# Nanobody mutations against an HTH hxlR-type domain-containing protein

The target is an HTH hxlR-type domain-containing protein from Methanobacteriaceae.

Target sequence: MTLNPRKLEYYERKYERNPVEEAVKYLSNKWTLHILRDLFLGKCRFNEFNANRKSLDNKSLSRCLKTMENNGLIYKVIDENDSRNTQYFLTDKGRSFNRVFYELLLFAIENDEDNEFYSDYEKDELKEMYKEILEIA

Starting nanobody, numbered sequentially: QVQLQESGGGLVQPGGSLRLSCAASGSSGRLIIMGWYRQAPGKQRELVAAILEKGYAQYADSVKGRFTISRDNAKNTVYLQMNSLKPEDTAVYYCTAVPSKTQILYWGQGTQVTVSS

Computed backbone of the complex, before any changes:
């Protein structure tokens, strides 16, 4: 079936939205993918997300977590015994970004022309490692 | 408001297996997250595994591949299958649950797991 561009324009005008553009809003903070990966790896505390991250200061991390919470990607959970022990967990919506994350990885390594950054072996290893981390079949 | 009762802890040899169970009661709402934390002597309490309503699970790096979390939503019960146990897994294991309405993390009383020859 050949795509008719006027039909696509009709859908976008009818609903006054571009569906891909709307999805990209969930990635407006550059740290979102980093935090998503850490959550998939089982990290849940603020100080775990900025560990070994020189460019991610506490202010930026706080803003990113708040944005992710407001967008429904994570739960902010308060410990009944210590209100300062805040933890973060993926929502089902947040988890559904796993395939989006993986396709971004594929785009990056497929466009690493002449293996500027990664060998073919390393690219295959990255694919398999992230399949396991993101729980992609 | 949520009461959690762990069972299944005990003493096991290295390489052995244990299955922990935890039932939640006193809750009238959905439990969006159930999970397991552990605390070894002199250490901070750490997340071991957590599981969402739809069955998505996350694991601490140290237990991935050895431990499996699962839940039975009809019984408000969470399980932790622990295989290939190591002395480093020795800790008190705490069940947790988070209701949708409050998003407060509730804790069980804990069950001792000891891995020793």
């Amino acid at each position: 079936m050949t795509l008719n561009p006027r039909k696509l324009e009709y859908y976008e005008r009818k609903y006054e939205r571009n569906p891909v553009e709307e999805a990209v809003k969930y990635l407006s903070n550059k740290w979102t993918l980093h935090i998503l990966r850490d959550l998939f790896l089982g990290k849940c505390r603020f100080n775990e997300f900025n560990a070994n991250r020189k460019s991610l200061d506490n202010k930026s991390l706080s803003r990113c977590l708040k944005t992710m919470e407001n967008n429904g990607l994570i739960y902010k959970v308060i410990d009944e015994n210590d209100s300062r022990n805040t933890q973060y967990f993926l929502t089902d919506k947040g988890r559904s970004f796993n395939r989006v994350f993986y396709e971004l990885l594929l785009f990056a390594i497929e466009n690493d022309e002449d293996n500027e950054f990664y060998s073919d072996y390393e690219k295959d290893e990255l694919k398999e490692m992230y399949k396991e981390i993101l729980e992609i079949a | 408001q949520v009461q959690l009762q762990e069972s299944g802890g005990g003493l096991v040899q290295p390489g052995g297996s244990l299955r922990l169970s935890c039932a939640a009661s006193g809750s009238s709402g959905r439990l969006i997250i159930m999970g397991w934390y552990r605390q070894a002597p002199g250490k901070q309490r750490e997340l071991v595994a957590a599981i969402l309503e739809k069955g998505y699970a996350q694991y601490a790096d140290s237990v991935k591949g050895r431990f499996t979390i699962s839940r039975d939503n009809a019984k408000n019960t969470v399980y932790l299958q622990m295989n290939s146990l190591k002395p480093e897994d020795t800790a008190v294991y705490y069940c947790t649950a988070v209701p949708s309405k409050t998003q407060i993390l509730y804790w069980g009383q804990g069950t001792q797991v000891t891995v020793s020859s």

All structures and binding changes described here are computational predictions, not experimental observations.

## Round 1: Q103R and L105M

Together, Q103R and L105M are predicted to help binding. In CDR3, Arg103 packs against target Tyr75, giving up glutamine's hydrogen bond to the target's Lys76 backbone. Met105 keeps target Val77 and trades Asp79 for Phe89, a more natural partner for a nonpolar chain. Backbone pairing with target Ile78 and Glu80 persists. Binder Trp107 gains a backbone hydrogen bond to Glu80, while binder Tyr56 leaves target Glu135. The individual contributions are unresolved, and both mutations enter the baseline.

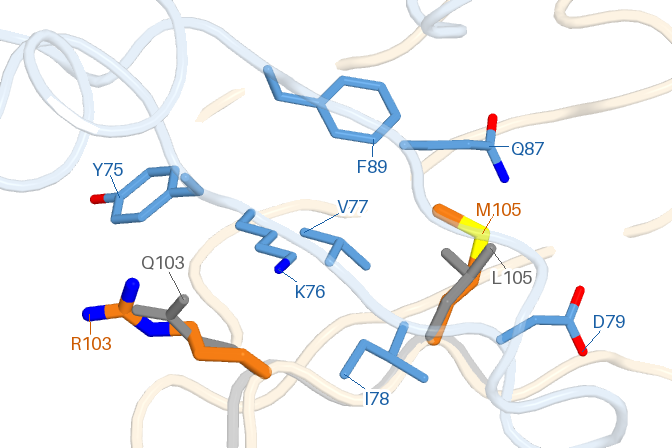
L105M and Q103R near target Tyr75, Val77 and Phe89, with old side chains gray, new ones orange and target residues blue. Here and below, any dashes link polar atoms that lie close in one sampled model; a bond that most other predictions lack is treated as absent in the text.

## Round 2: R103W and Y106N

For R103W with Y106N, predicted affinity falls far below the baseline. These CDR3 positions previously contacted target Tyr75 and Glu80, respectively, but the variant cannot be placed reliably. A bulky indole at 103 or the lost ring at 106 could be responsible. Neither mutation is kept.

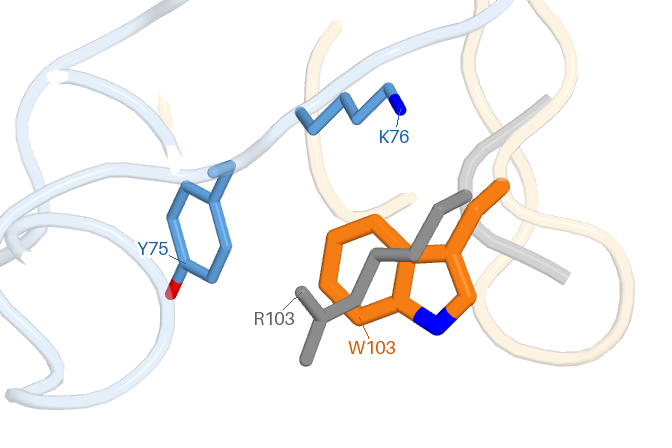
R103W beside target Tyr75 and Lys76.

## Round 3: I104A and Y106R

According to the prediction, I104A and Y106R make the binder worse at holding the target. Ala104 touches target Ile78 instead of Glu80. Arg106 forms a salt bridge with Glu80, but binder Trp107 loses its packing and backbone hydrogen bond there. The charge pair apparently fails to offset these losses, and the baseline stands.

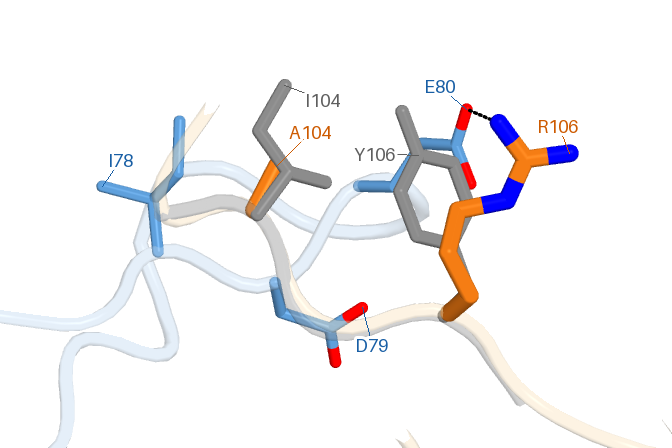
I104A and Y106R near target Ile78, Asp79 and Glu80.

## Round 4: L52M and Y59R

With L52M and Y59R, the complex is expected to form about as readily as before. In CDR2, Met52 packs on target Phe89, whereas leucine contacted Asp92. Position 59 only grazes target Leu41 and Gly42 with either side chain. Binder Tyr56 reaches target Leu90, and binder Gln58 hydrogen-bonds to the target's Lys43 backbone, without evident net benefit. The pair is dropped.

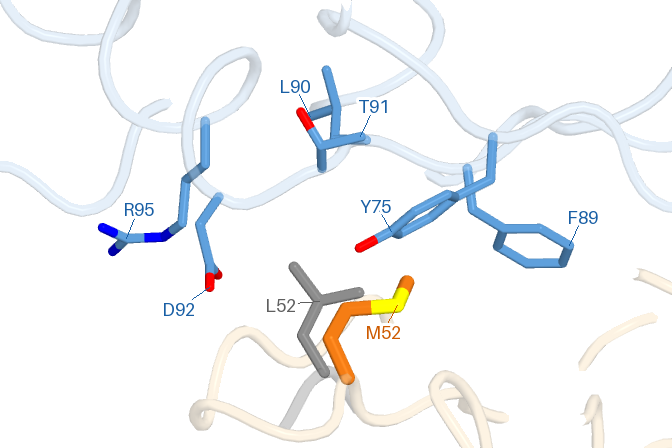
L52M near target Phe89, Thr91 and Asp92.

## Round 5: R103W and Y106K

The R103W and Y106K changes are predicted to hurt binding severely. No dependable model shows what replaces the contacts with target Tyr75 and Glu80. Recurrence of this result casts suspicion on Trp103, although both variants containing it also lack Tyr106. The baseline is unchanged.

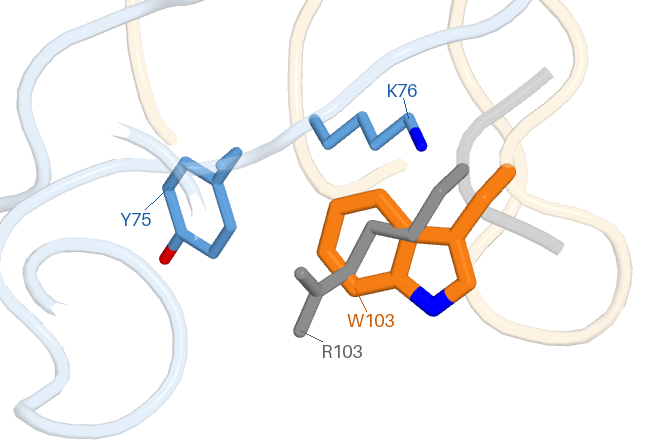
R103W alongside target Tyr75 and Lys76.

## Round 6: I32T and L52G

With I32T and L52G, computed affinity declines from the baseline. Thr32 in CDR1 still meets target Tyr75 but offers less nonpolar surface. Gly52 loses leucine's contact with target Asp92 and finds no stable replacement. Binder Leu47 and Tyr56 pick up target Gly42 and Asp92, respectively, apparently without compensating for the smaller side chains. Both mutations are discarded.

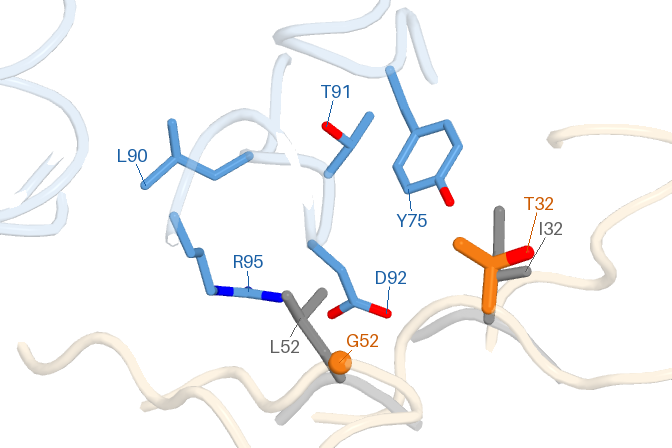
L52G and I32T near target Tyr75, Thr91 and Asp92.

## Round 7: R103E and M105H

The prediction has R103E and M105H leaving the binder much worse at holding the target. The original residues cover target Tyr75, Val77 and Phe89, and the variant's placement is uncertain. Carboxylate and imidazole groups plausibly suit this largely nonpolar surface poorly. Neither is retained.

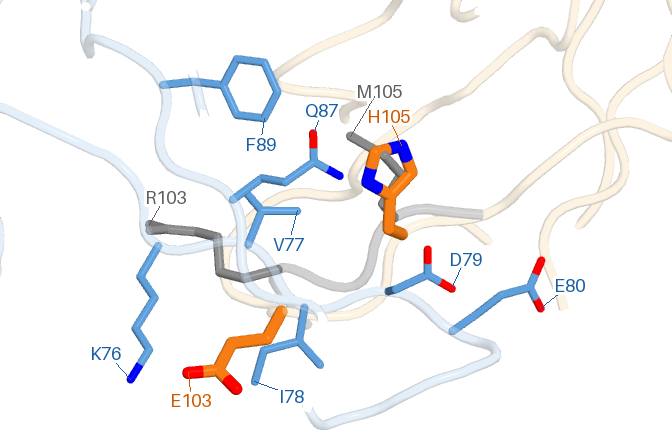
M105H and R103E, overlaid on the earlier design's pose, near target Val77, Ile78 and Phe89.

## Round 8: I32G and Q58I

After I32G and Q58I, the complex is expected to form far less readily, and no reliable arrangement emerges. Glycine removes the CDR1 side chain that rested on target Tyr75. Gln58 in CDR2 only brushed target Leu39, Phe89 and Leu90, but branched isoleucine might fit awkwardly there. The causes cannot be separated, and the baseline stays.

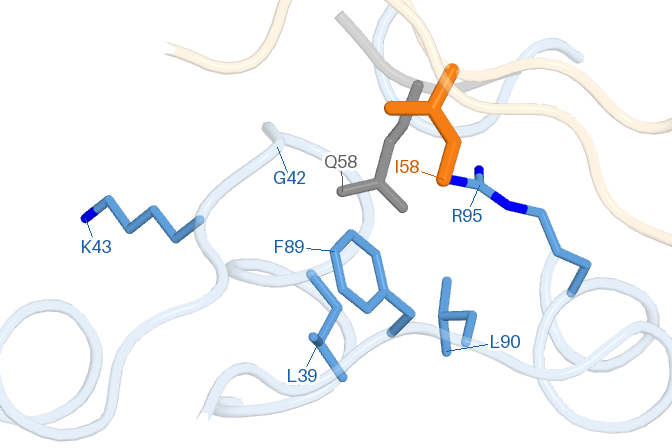
Q58I near target Leu39, Phe89 and Leu90.

## Round 9: Y56G and A57G

Y56G with A57G is predicted to be neutral for binding. Removing this CDR2 tyrosine nearly abolishes its packing on target Arg95. However, position 57, previously in marginal contact, now hydrogen-bonds to Arg95 through its backbone, and binder Leu52 gains target Thr91. These effects may cancel. The pair is not adopted.

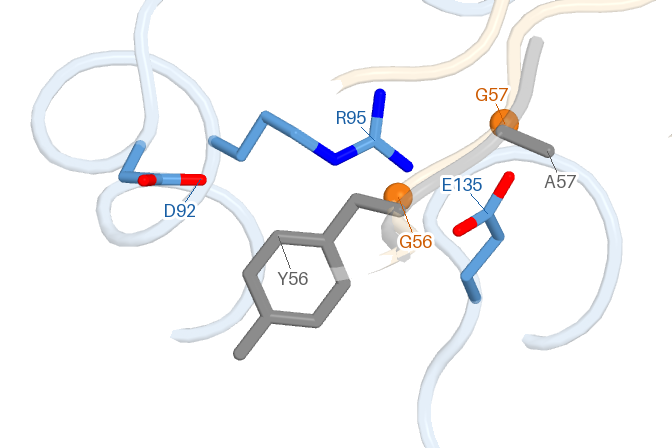
Y56G and A57G near target Asp92, Arg95 and Glu135.

## Round 10: Q58M and R103I

For Q58M with R103I, predicted affinity improves on the baseline. Met58 packs on target Phe89, which glutamine scarcely reached. Ile103 keeps target Tyr75 and the backbone bond to Ile78, and adds Val77. Binder Leu47 loses target Cys44. Better nonpolar coverage of the target's strands is a plausible explanation, and both mutations are carried forward.

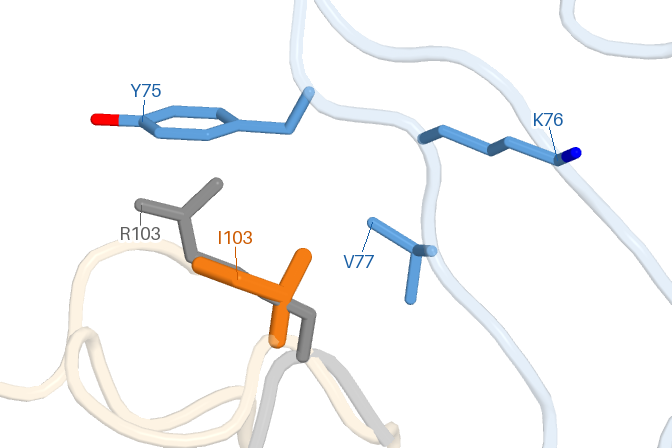
R103I beside target Tyr75, Lys76 and Val77.

## Round 11: A50I

According to the prediction, A50I makes the binder better at holding the target. Alanine at this CDR2 position hardly reaches target Phe89, whereas isoleucine packs against it. Binder Leu47 also gains Phe89, and binder Met58 gains target Gly42. The larger side chain probably fills spare space beside the ring, and it joins the baseline.

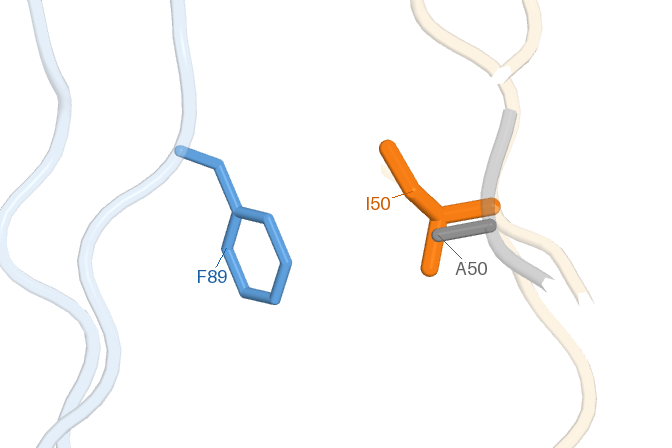
A50I beside target Phe89.

## Round 12: K54S

If the binder undergoes K54S, the complex is expected to form about as readily. In CDR2, serine replaces lysine's packing on target Asp92 with a hydrogen bond, and binder Glu53 no longer sits close to that like charge. Losing lysine's positive charge may offset these gains. Lys54 remains.

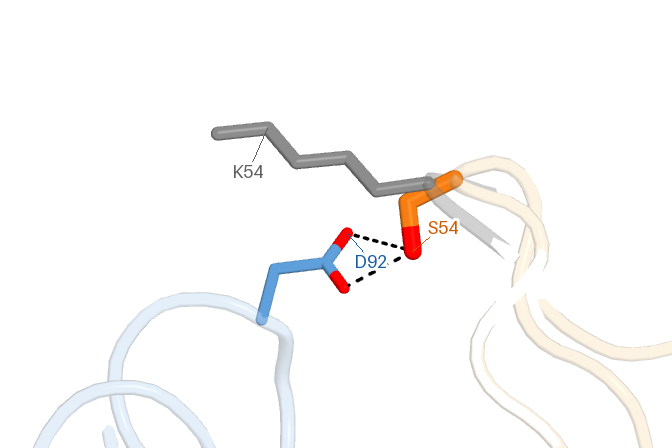
K54S beside target Asp92.

## Round 13: V98F

The V98F change is predicted to hurt binding greatly. Val98 in CDR3 packs on target Val77, and the phenylalanine variant yields no trustworthy complex. The site probably lacks room for an aromatic ring, so valine stays.

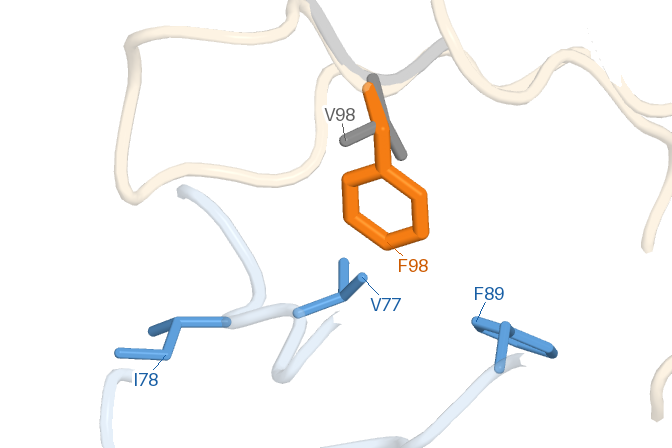
V98F, overlaid on the earlier design's pose, near target Val77, Ile78 and Phe89.

## Round 14: A57S

With A57S, computed affinity shows no real departure from the baseline. Alanine at this CDR2 position skims target Arg95 and Glu135, and serine skims only Glu135. The hydroxyl finds no target partner, and the mutation is not kept.

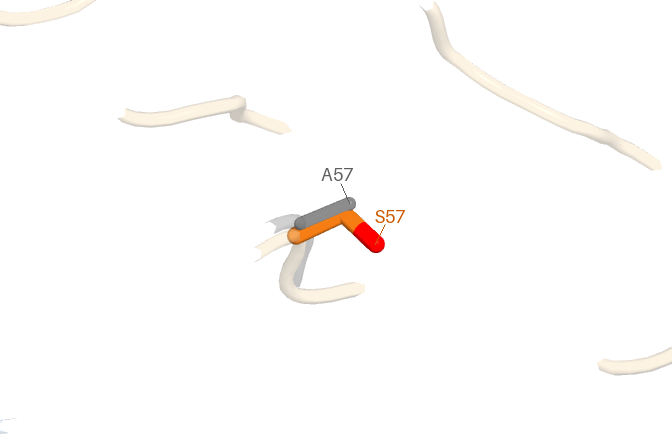
A57S, with no target residue close enough to be drawn.

## Round 15: K54S and I103R

In the prediction, K54S and I103R leave the binder no better or worse at holding the target. Ser54 again hydrogen-bonds to target Asp92, from which binder Leu52 and Glu53 withdraw. Arg103 keeps target Tyr75 and the Ile78 backbone bond but loses Val77. Since K54S alone appears neutral, arginine and isoleucine seem comparable at 103, hinting that Met58 drove the gain in round 10. The baseline is retained.

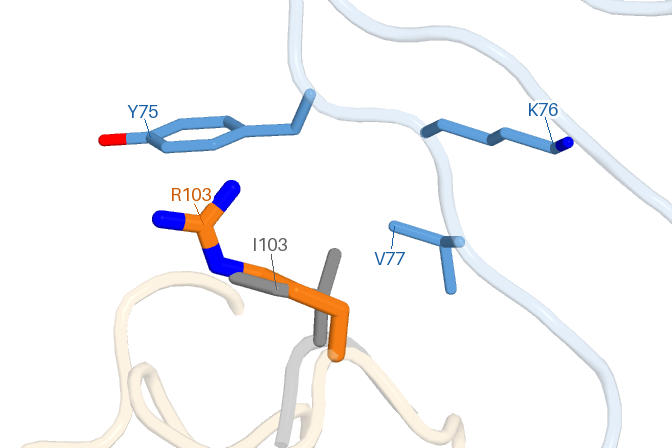
I103R beside target Tyr75, Lys76 and Val77.

## Final design and target preferences

The best design carries A50I, Q58M, Q103I and L105M. It has a confidently modelled interface and is predicted to bind far better than the starting nanobody.

Final sequence: QVQLQESGGGLVQPGGSLRLSCAASGSSGRLIIMGWYRQAPGKQRELVAIILEKGYAMYADSVKGRFTISRDNAKNTVYLQMNSLKPEDTAVYYCTAVPSKTIIMYWGQGTQVTVSS

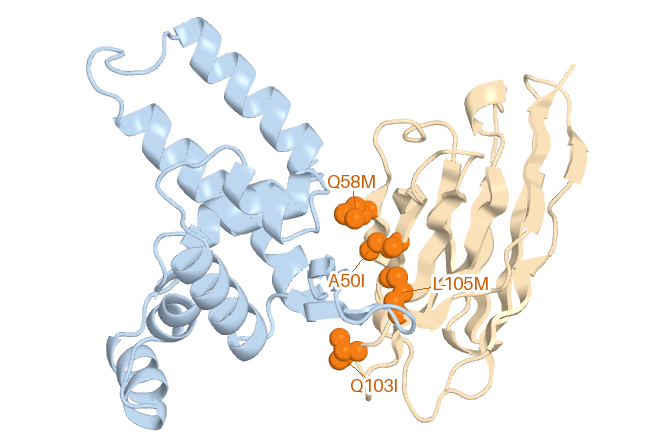
The final complex, with the target pale blue, the binder pale orange and side chains that differ from the start as orange spheres.

The predictions favor well-fitted nonpolar side chains over target Tyr75, Val77 and Phe89. Binder Ile33, Leu47, Ile50, Met58 and Met105 surround Phe89, with Ile50 the only improvement shown in isolation. Binder Ile32 covers Tyr75, compact Val98 meets Val77, and position 103 accepts isoleucine or arginine.

The favored designs also preserve backbone pairing of binder positions 103 and 105 with target Ile78 and Glu80. Framework Tyr37 hydrogen-bonds to target Gln87, and Trp107 to Asp79 and Glu80. Binder positions 54, 56, 57 and 59 appear more tolerant, and added polar contacts there bring no net predicted gain.

The predictions most directly disfavor phenylalanine at binder position 98. Paired mutations also argue, less conclusively, against tryptophan or glutamate at 103, histidine at 105, isoleucine at 58, shrinking 32, 52 or 104, and replacing Tyr106.